The target was a DUF771 domain-containing protein from Bacillaceae.

Target sequence: MSKVWWSMQDLKERTGYSEDWLKENILLHPRYRQMLDLENGGFVYYPERKGERWCFIASQMEEFLQKHFRDIFTKKGDTHANQKPLVR

Starting nanobody, numbered sequentially along the chain: QVQLQESGGGLVQPGGSLRLSCAASGFTFSDFYMYWVRQAPEKGLEWVSTINKDGSRTVYKDSVKGRFTVSRDNAKNTLYLQMNSLKPEDAAQYYCATVDPKSDDIKDYRGQGTQVTVSS

The predicted pose of the binder on its target:
Amino acid sequence: MSKVWWSMQDLKERTGYSEDWLKENILLHPRYRQMLDLENGGFVYYPERKGERWCFIASQMEEFLQKHFRDIFTKKGDTHANQKPLVR
Amino acid sequence: QVQLQESGGGLVQPGGSLRLSCAASGFTFSDFYMYWVRQAPEKGLEWVSTINKDGSRTVYKDSVKGRFTVSRDNAKNTLYLQMNSLKPEDAAQYYCATVDPKSDDIKDYRGQGTQVTVSS
């Protein structure tokens, strides 16, 4: 059963990366942050206050990951990112 | 206590239009992102649209982009969905929803929904 929203734990399970990696390379990365933020018309809720959680519109986040897979997971000098399967 | 009440559903022919409303109470409406989600009998719950706190940004599922328009009136604590060029695949129970970002579980608050039926 597909979820409408993902938590950070859901994103970690879907991608296989740690929360810190996801923040550094995607969520807080200057290339993606502005387009992902719900305040800018994206689909990621960035926590604003103490105690708030990340929240992702699942379908949109999945499309984003698929569309940007090579750019995100194919860093120069990091061949391990190239081997992560896009689809199962 | 969060209360959401959808209205405006009905029976329309393909190509027709409907405007859904969602009356909100029990929380500070303008502090929350609002969503429309829908459920058809043989499908799970499906995200349709998102609107930010002040209504300046909207996001749509690709299949409804250009046909549906989400809006909000924070003075009236009301969320709207204008649905144009309706297709049979849009037939569903429509819910307005919000998500509390402080919840440990990702749970939404939804009303009872309003039925949209599209048939010739």

Binding was never measured; all structures and outcomes described here were computed predictions.

Round 1 made the substitution Lys53Asn in the binder's CDR2, where the lysine formed a salt bridge with target Glu48. Introducing it brought a large decline in predicted binding, and the starting design remained the incumbent, the best design so far. The variant could not be placed on the target with confidence, so its contacts were unknown. A short, neutral asparagine presumably could not replace the lysine's charge pairing.

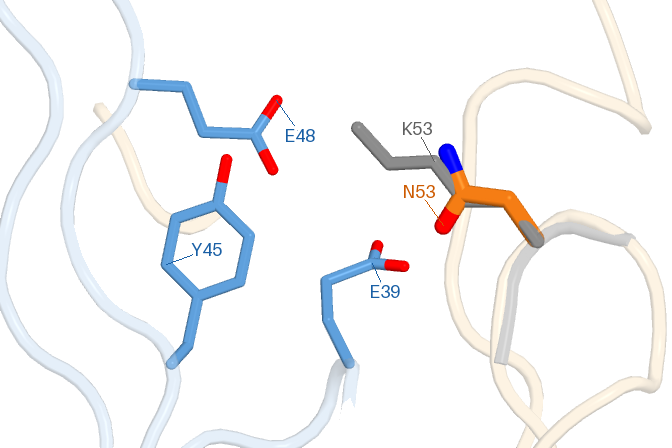
Lys53Asn laid onto the starting design's pose, with the old side chain in gray, the new one in orange and target Glu39, Tyr45 and Glu48 in blue. Only one of the repeated predictions is pictured each time, with dashes for its possible hydrogen bonds; some don't hold up in repeat predictions, and the text doesn't count them.

Round 2 tested Asp108Glu in CDR3, where the aspartate only grazed target Trp5. Per the model, the substitution probably raised affinity by a wide margin, and it was carried forward. The glutamate packed against Trp5, suggesting that its extra methylene supplied the reach needed to meet the indole ring. Elsewhere, binder Thr50 met target Leu38, binder Ala97 met Trp5, and binder Asn52 gained a hydrogen bond to target Glu39, although binder Trp47 left target Val4.

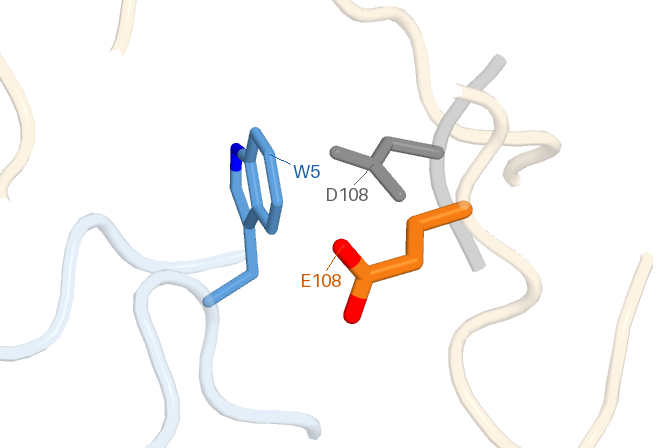
Asp108Glu beside target Trp5.

Round 3 introduced Val59Tyr in CDR2, replacing a valine that rested against target Gly41. The predicted binding outlook was strongly negative, and valine was kept. No reliable binding arrangement emerged for the variant. Because glycine has no side chain, the valine lay close to the target's backbone, where there may have been too little room to add an aromatic ring without disturbance.

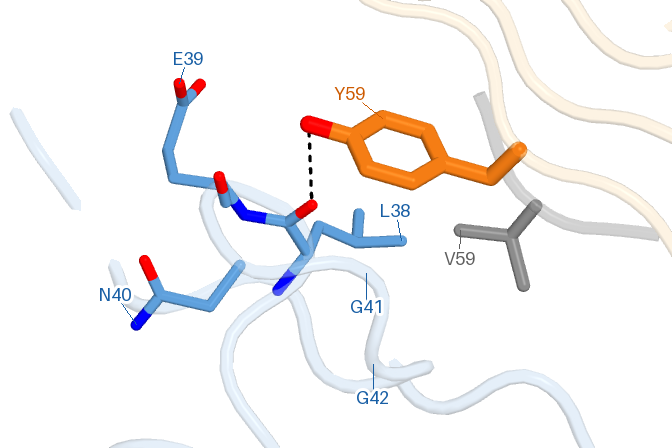
Val59Tyr with target Leu38, Glu39, Asn40, Gly41 and Gly42.

In round 4, Ile106Thr altered a CDR3 residue that packed against target Ser7 and Cys55. Relative to the incumbent, it was predicted to be highly detrimental to binding and was dropped. Threonine made neither contact and only brushed target Arg53. Binder Val99 picked up Cys55, while binder Thr50 lost target Leu38. The smaller, more polar side chain probably failed to cover the surface that isoleucine had buried.

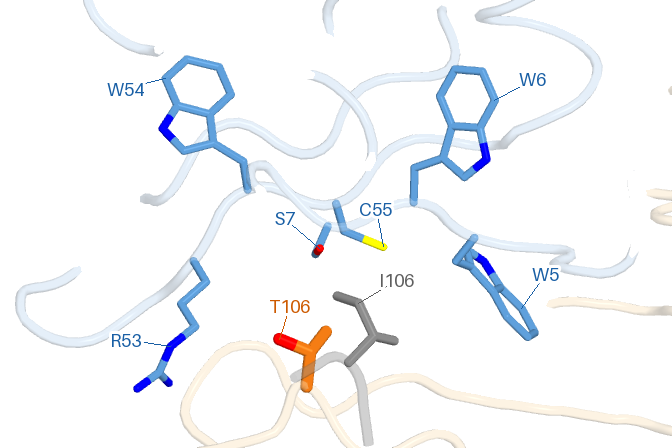
Ile106Thr among target Trp5, Trp6, Ser7, Arg53, Trp54 and Cys55.

Round 5 tried Glu108Leu, exchanging the binder glutamate that lay against target Trp5. The change decreased the binder's computed affinity, so glutamate stayed. Leucine still packed on Trp5, but binder Tyr35 lost target Ile57, binder Thr50 lost target Leu38, and binder Asn52 lost its hydrogen bond to target Glu39. Touching the tryptophan was apparently not enough; glutamate's combination of length and a polar tip may have seated the wider interface better.

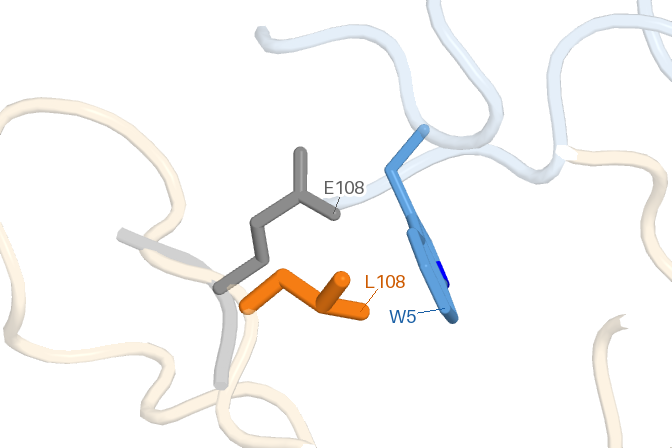
Glu108Leu beside target Trp5.

Round 6 made Ser103Asp in CDR3, at a serine in marginal contact with target Arg53. With the aspartate in place, the binder was predicted to bind far more loosely, and the incumbent stood. The new carboxylate remained at the fringe of Arg53 and formed no salt bridge, while binder Tyr35 and Thr50 parted from target Ile57 and Leu38, respectively. The local contacts did not explain so large an effect.

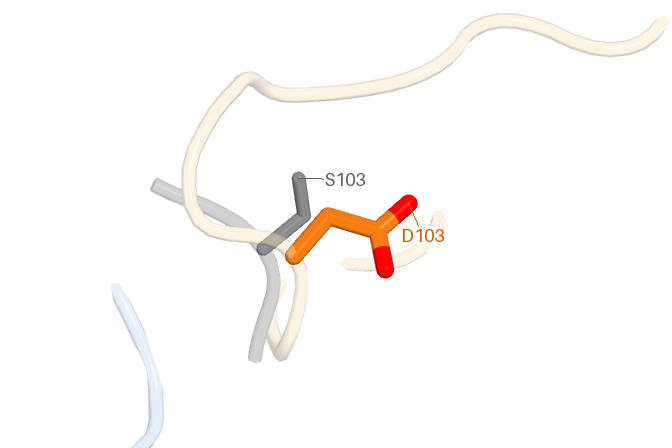
Ser103Asp, with no target residue near enough to be drawn.

Round 7 tested Pro101Leu in CDR3. The proline packed against target Tyr45 and Glu52, and its backbone was hydrogen-bonded to that of target Arg53. Introducing leucine gave an improvement in predicted binding, and it joined Asp108Glu in the incumbent. Leucine kept the backbone bond and the Tyr45 contact while trading Glu52 for target Cys55. Binder Val37 also met target Val4, and binder Ser103 gained a backbone hydrogen bond to Arg53. A longer aliphatic side chain plausibly fitted the nonpolar surface of Tyr45 and Cys55 better.

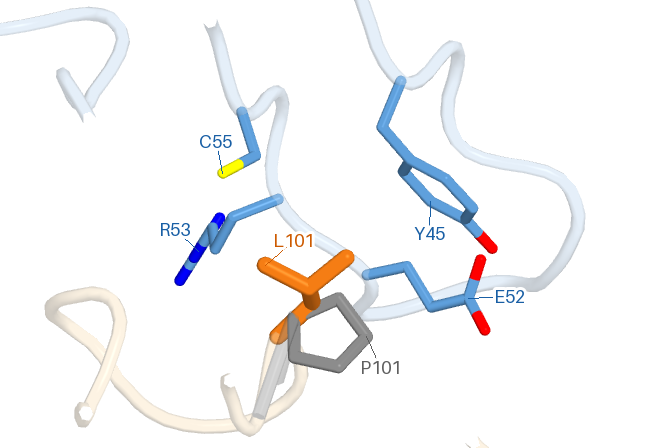
Pro101Leu with target Tyr45, Glu52, Arg53 and Cys55.

In round 8, Tyr33Leu replaced a CDR1 tyrosine that lay against target Leu38 and Tyr45 and hydrogen-bonded to target Glu39. According to the model, affinity was probably little altered, and tyrosine was retained. Leucine kept Tyr45 and reached target Trp5, but gave up Leu38 and the hydrogen bond. Binder Asp31 gained a salt bridge with target Arg49, and binder Tyr35 and Trp47 met target Val4, whereas binder Val37 and Ala97 left Trp5 and binder Thr50 left Leu38. Gains and losses seem to have cancelled.

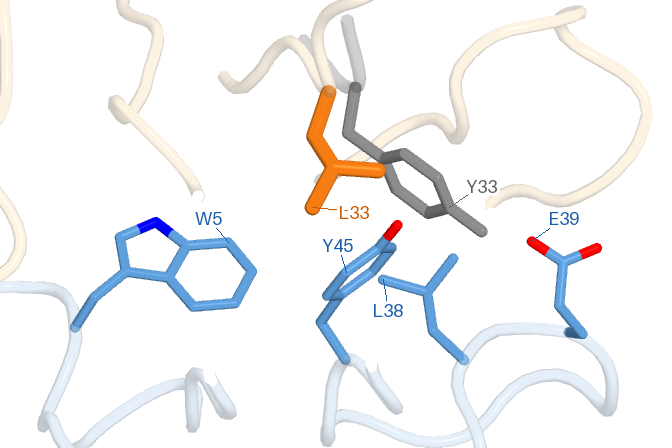
Tyr33Leu with target Trp5, Leu38, Glu39 and Tyr45.

Round 9 introduced Asp104Ser in CDR3, where the incumbent's aspartate scarcely reached target Arg53. The modelled binding outlook was neutral, and the substitution was not kept. Serine touched Arg53 just as lightly and no other contact changed, which suggested that the negative charge contributed little here.

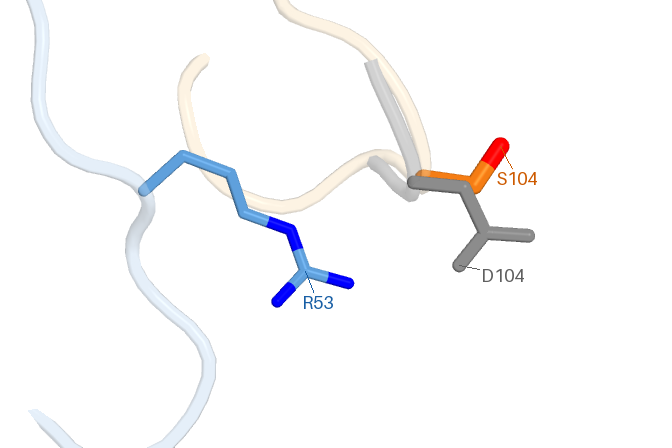
Asp104Ser near target Arg53.

Round 10 applied Val59Tyr to the binder now carrying Leu101, in which the valine still sat against target Gly41. The substitution was expected to be severely detrimental to binding compared with the incumbent, and was discarded. This time the tyrosine could be placed: it packed on target Leu38 and Gly41 and hydrogen-bonded to the Leu38 backbone. However, binder Thr50 lost Leu38, and binder Asn52 lost its hydrogen bond to target Glu39. The ring probably made its own contacts at the expense of its CDR2 neighbors.

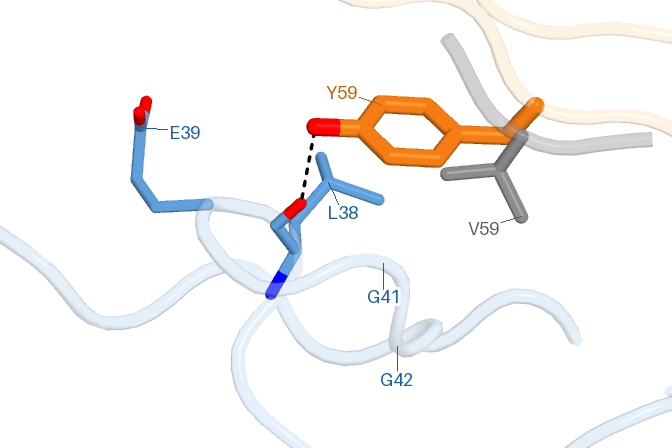
Val59Tyr with target Leu38, Glu39, Gly41 and Gly42.

Round 11 tried Leu101Trp, at the binder leucine that touched target Tyr45 and Cys55 and shared a backbone hydrogen bond with target Arg53. The change sharply decreased the binder's predicted affinity, and leucine stayed. Tryptophan preserved these interactions, and the only loss was between binder Val37 and target Val4. The contacts explained little of the decline, though the bulky indole may have fitted poorly.

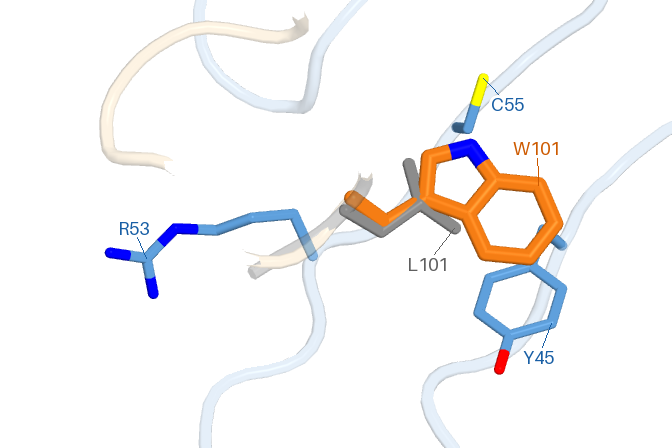
Leu101Trp with target Tyr45, Arg53 and Cys55.

Round 12 made Tyr33Ile, again replacing the binder tyrosine that contacted target Leu38 and Tyr45 and hydrogen-bonded to target Glu39. Once isoleucine was in place, the binder was predicted to bind more tightly, and this variant became the incumbent. The hydrogen bond disappeared, but isoleucine, unlike leucine, held both Leu38 and Tyr45, perhaps because its branch lies nearer the backbone. Binder Asp31 formed a salt bridge with target Arg49, binder Asn52 packed on Leu38, and binder Lys53 hydrogen-bonded to Tyr45. These gains apparently outweighed the loss of binder Val37's contact with target Val4 and binder Ser103's bond to target Arg53.

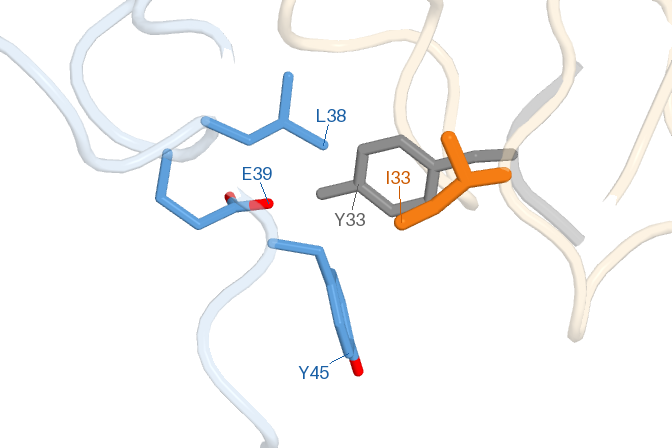
Tyr33Ile with target Leu38, Glu39 and Tyr45.

In round 13, Asp104Tyr replaced a binder aspartate that, in this incumbent, formed a salt bridge with target Arg53. Introducing tyrosine produced no appreciable shift in predicted binding, and aspartate was retained. The tyrosine only skimmed Arg53. The bridge thus seemed dispensable, as ion pairs often are when water competes for both charges.

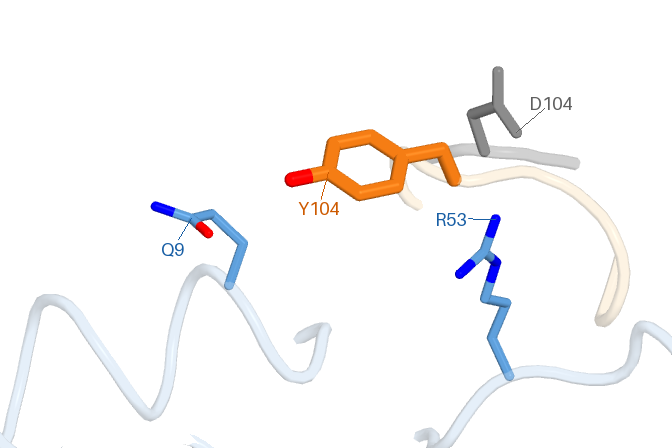
Asp104Tyr with target Gln9 and Arg53.

Round 14 tested Asp104Glu, lengthening the same binder side chain that paired with target Arg53 while preserving its charge. Per the model, this probably left affinity about where it was, and the incumbent was unchanged. Glutamate made only glancing contact with Arg53 and did not reproduce the salt bridge. Together with the serine and tyrosine variants, this pointed to a position tolerant of both size and charge.

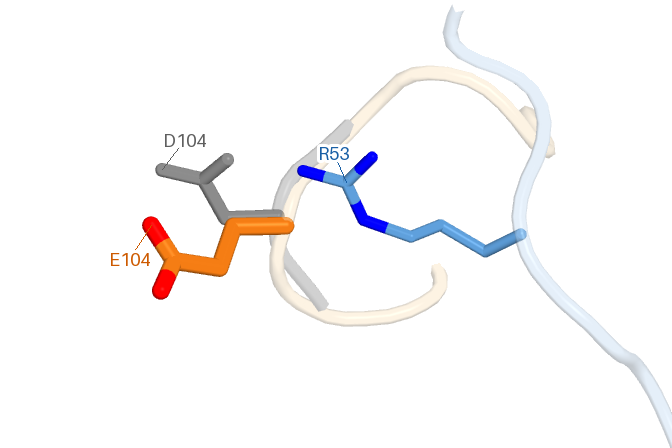
Asp104Glu near target Arg53.

Round 15 introduced Leu101Trp into the binder carrying Ile33. Here the leucine packed against target Tyr45, Glu52 and Cys55 and retained its backbone hydrogen bond with target Arg53. The computed binding outlook was negative, and leucine was kept. Tryptophan packed on all of those residues, but the backbone bond was lost, as was binder Lys102's contact with Glu52. As in round 11, the indole was plausibly too large for the site, in this case unsettling the loop around it.

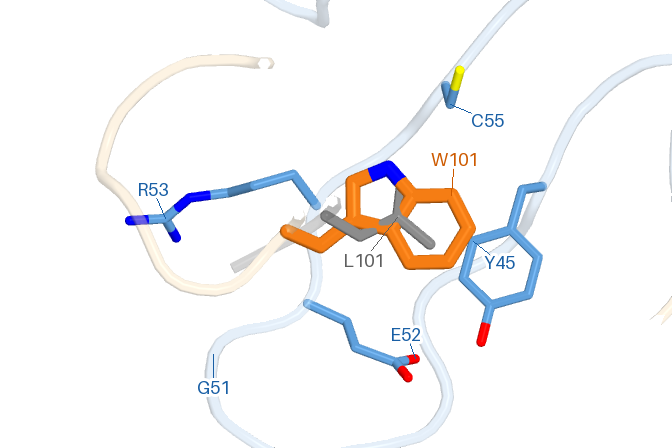
Leu101Trp with target Tyr45, Gly51, Glu52, Arg53 and Cys55.

Round 16 made Asn52Glu in CDR2, where the asparagine lay against target Leu38 and hydrogen-bonded to target Glu39. Relative to the incumbent, it was predicted to be strongly detrimental to binding and was rejected. Glutamate kept the Leu38 contact but lost the hydrogen bond and placed a negative charge near target Glu39 and Glu48, making repulsion the likely cause. Packing also shifted: binder Tyr35, Val37 and Trp47 met target Val4, while Tyr35 left target Ile57, and binder Val37 and Ala97 left target Trp5.

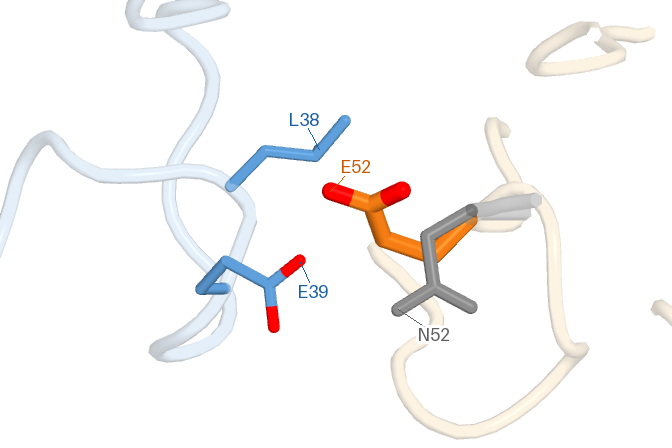
Asn52Glu with target Leu38 and Glu39.

The best design of the series carried Tyr33Ile + Pro101Leu + Asp108Glu. It ranked far above the starting nanobody in predicted binding, and its interface was modelled with confidence.

Final sequence: QVQLQESGGGLVQPGGSLRLSCAASGFTFSDFIMYWVRQAPEKGLEWVSTINKDGSRTVYKDSVKGRFTVSRDNAKNTLYLQMNSLKPEDAAQYYCATVDLKSDDIKEYRGQGTQVTVSS

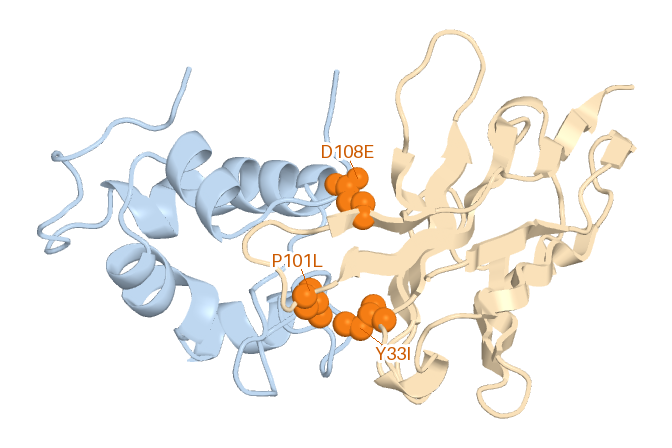
The whole final complex, with the target in pale blue, the binder in pale orange and the side chains of Tyr33Ile + Pro101Leu + Asp108Glu as orange spheres.

Overall, the predictions favored medium-sized side chains fitted closely against a site made mostly of loops. In the binder, they preferred isoleucine at 33 against target Leu38 and Tyr45, leucine at 101 against target Tyr45 and Cys55 with its backbone bonded to target Arg53, and isoleucine at 106 against target Ser7 and Cys55. Target Trp5, also contacted by binder Tyr35, Val37, Ala97 and Val99, was better served by glutamate at binder position 108 than by aspartate or leucine. In CDR2, the preferred residues were a neutral hydrogen-bonding asparagine at 52 beside target Glu39, a positive lysine at 53 facing target Glu48 and Glu52, and a compact valine at 59 over target Gly41 and Gly42.

Binder position 104 accepted every replacement tried with little predicted effect. The predictions disfavored large aromatic rings at binder positions 59 and 101, added negative charge at 52 or 103, a short neutral residue at 53, and a smaller polar residue at 106.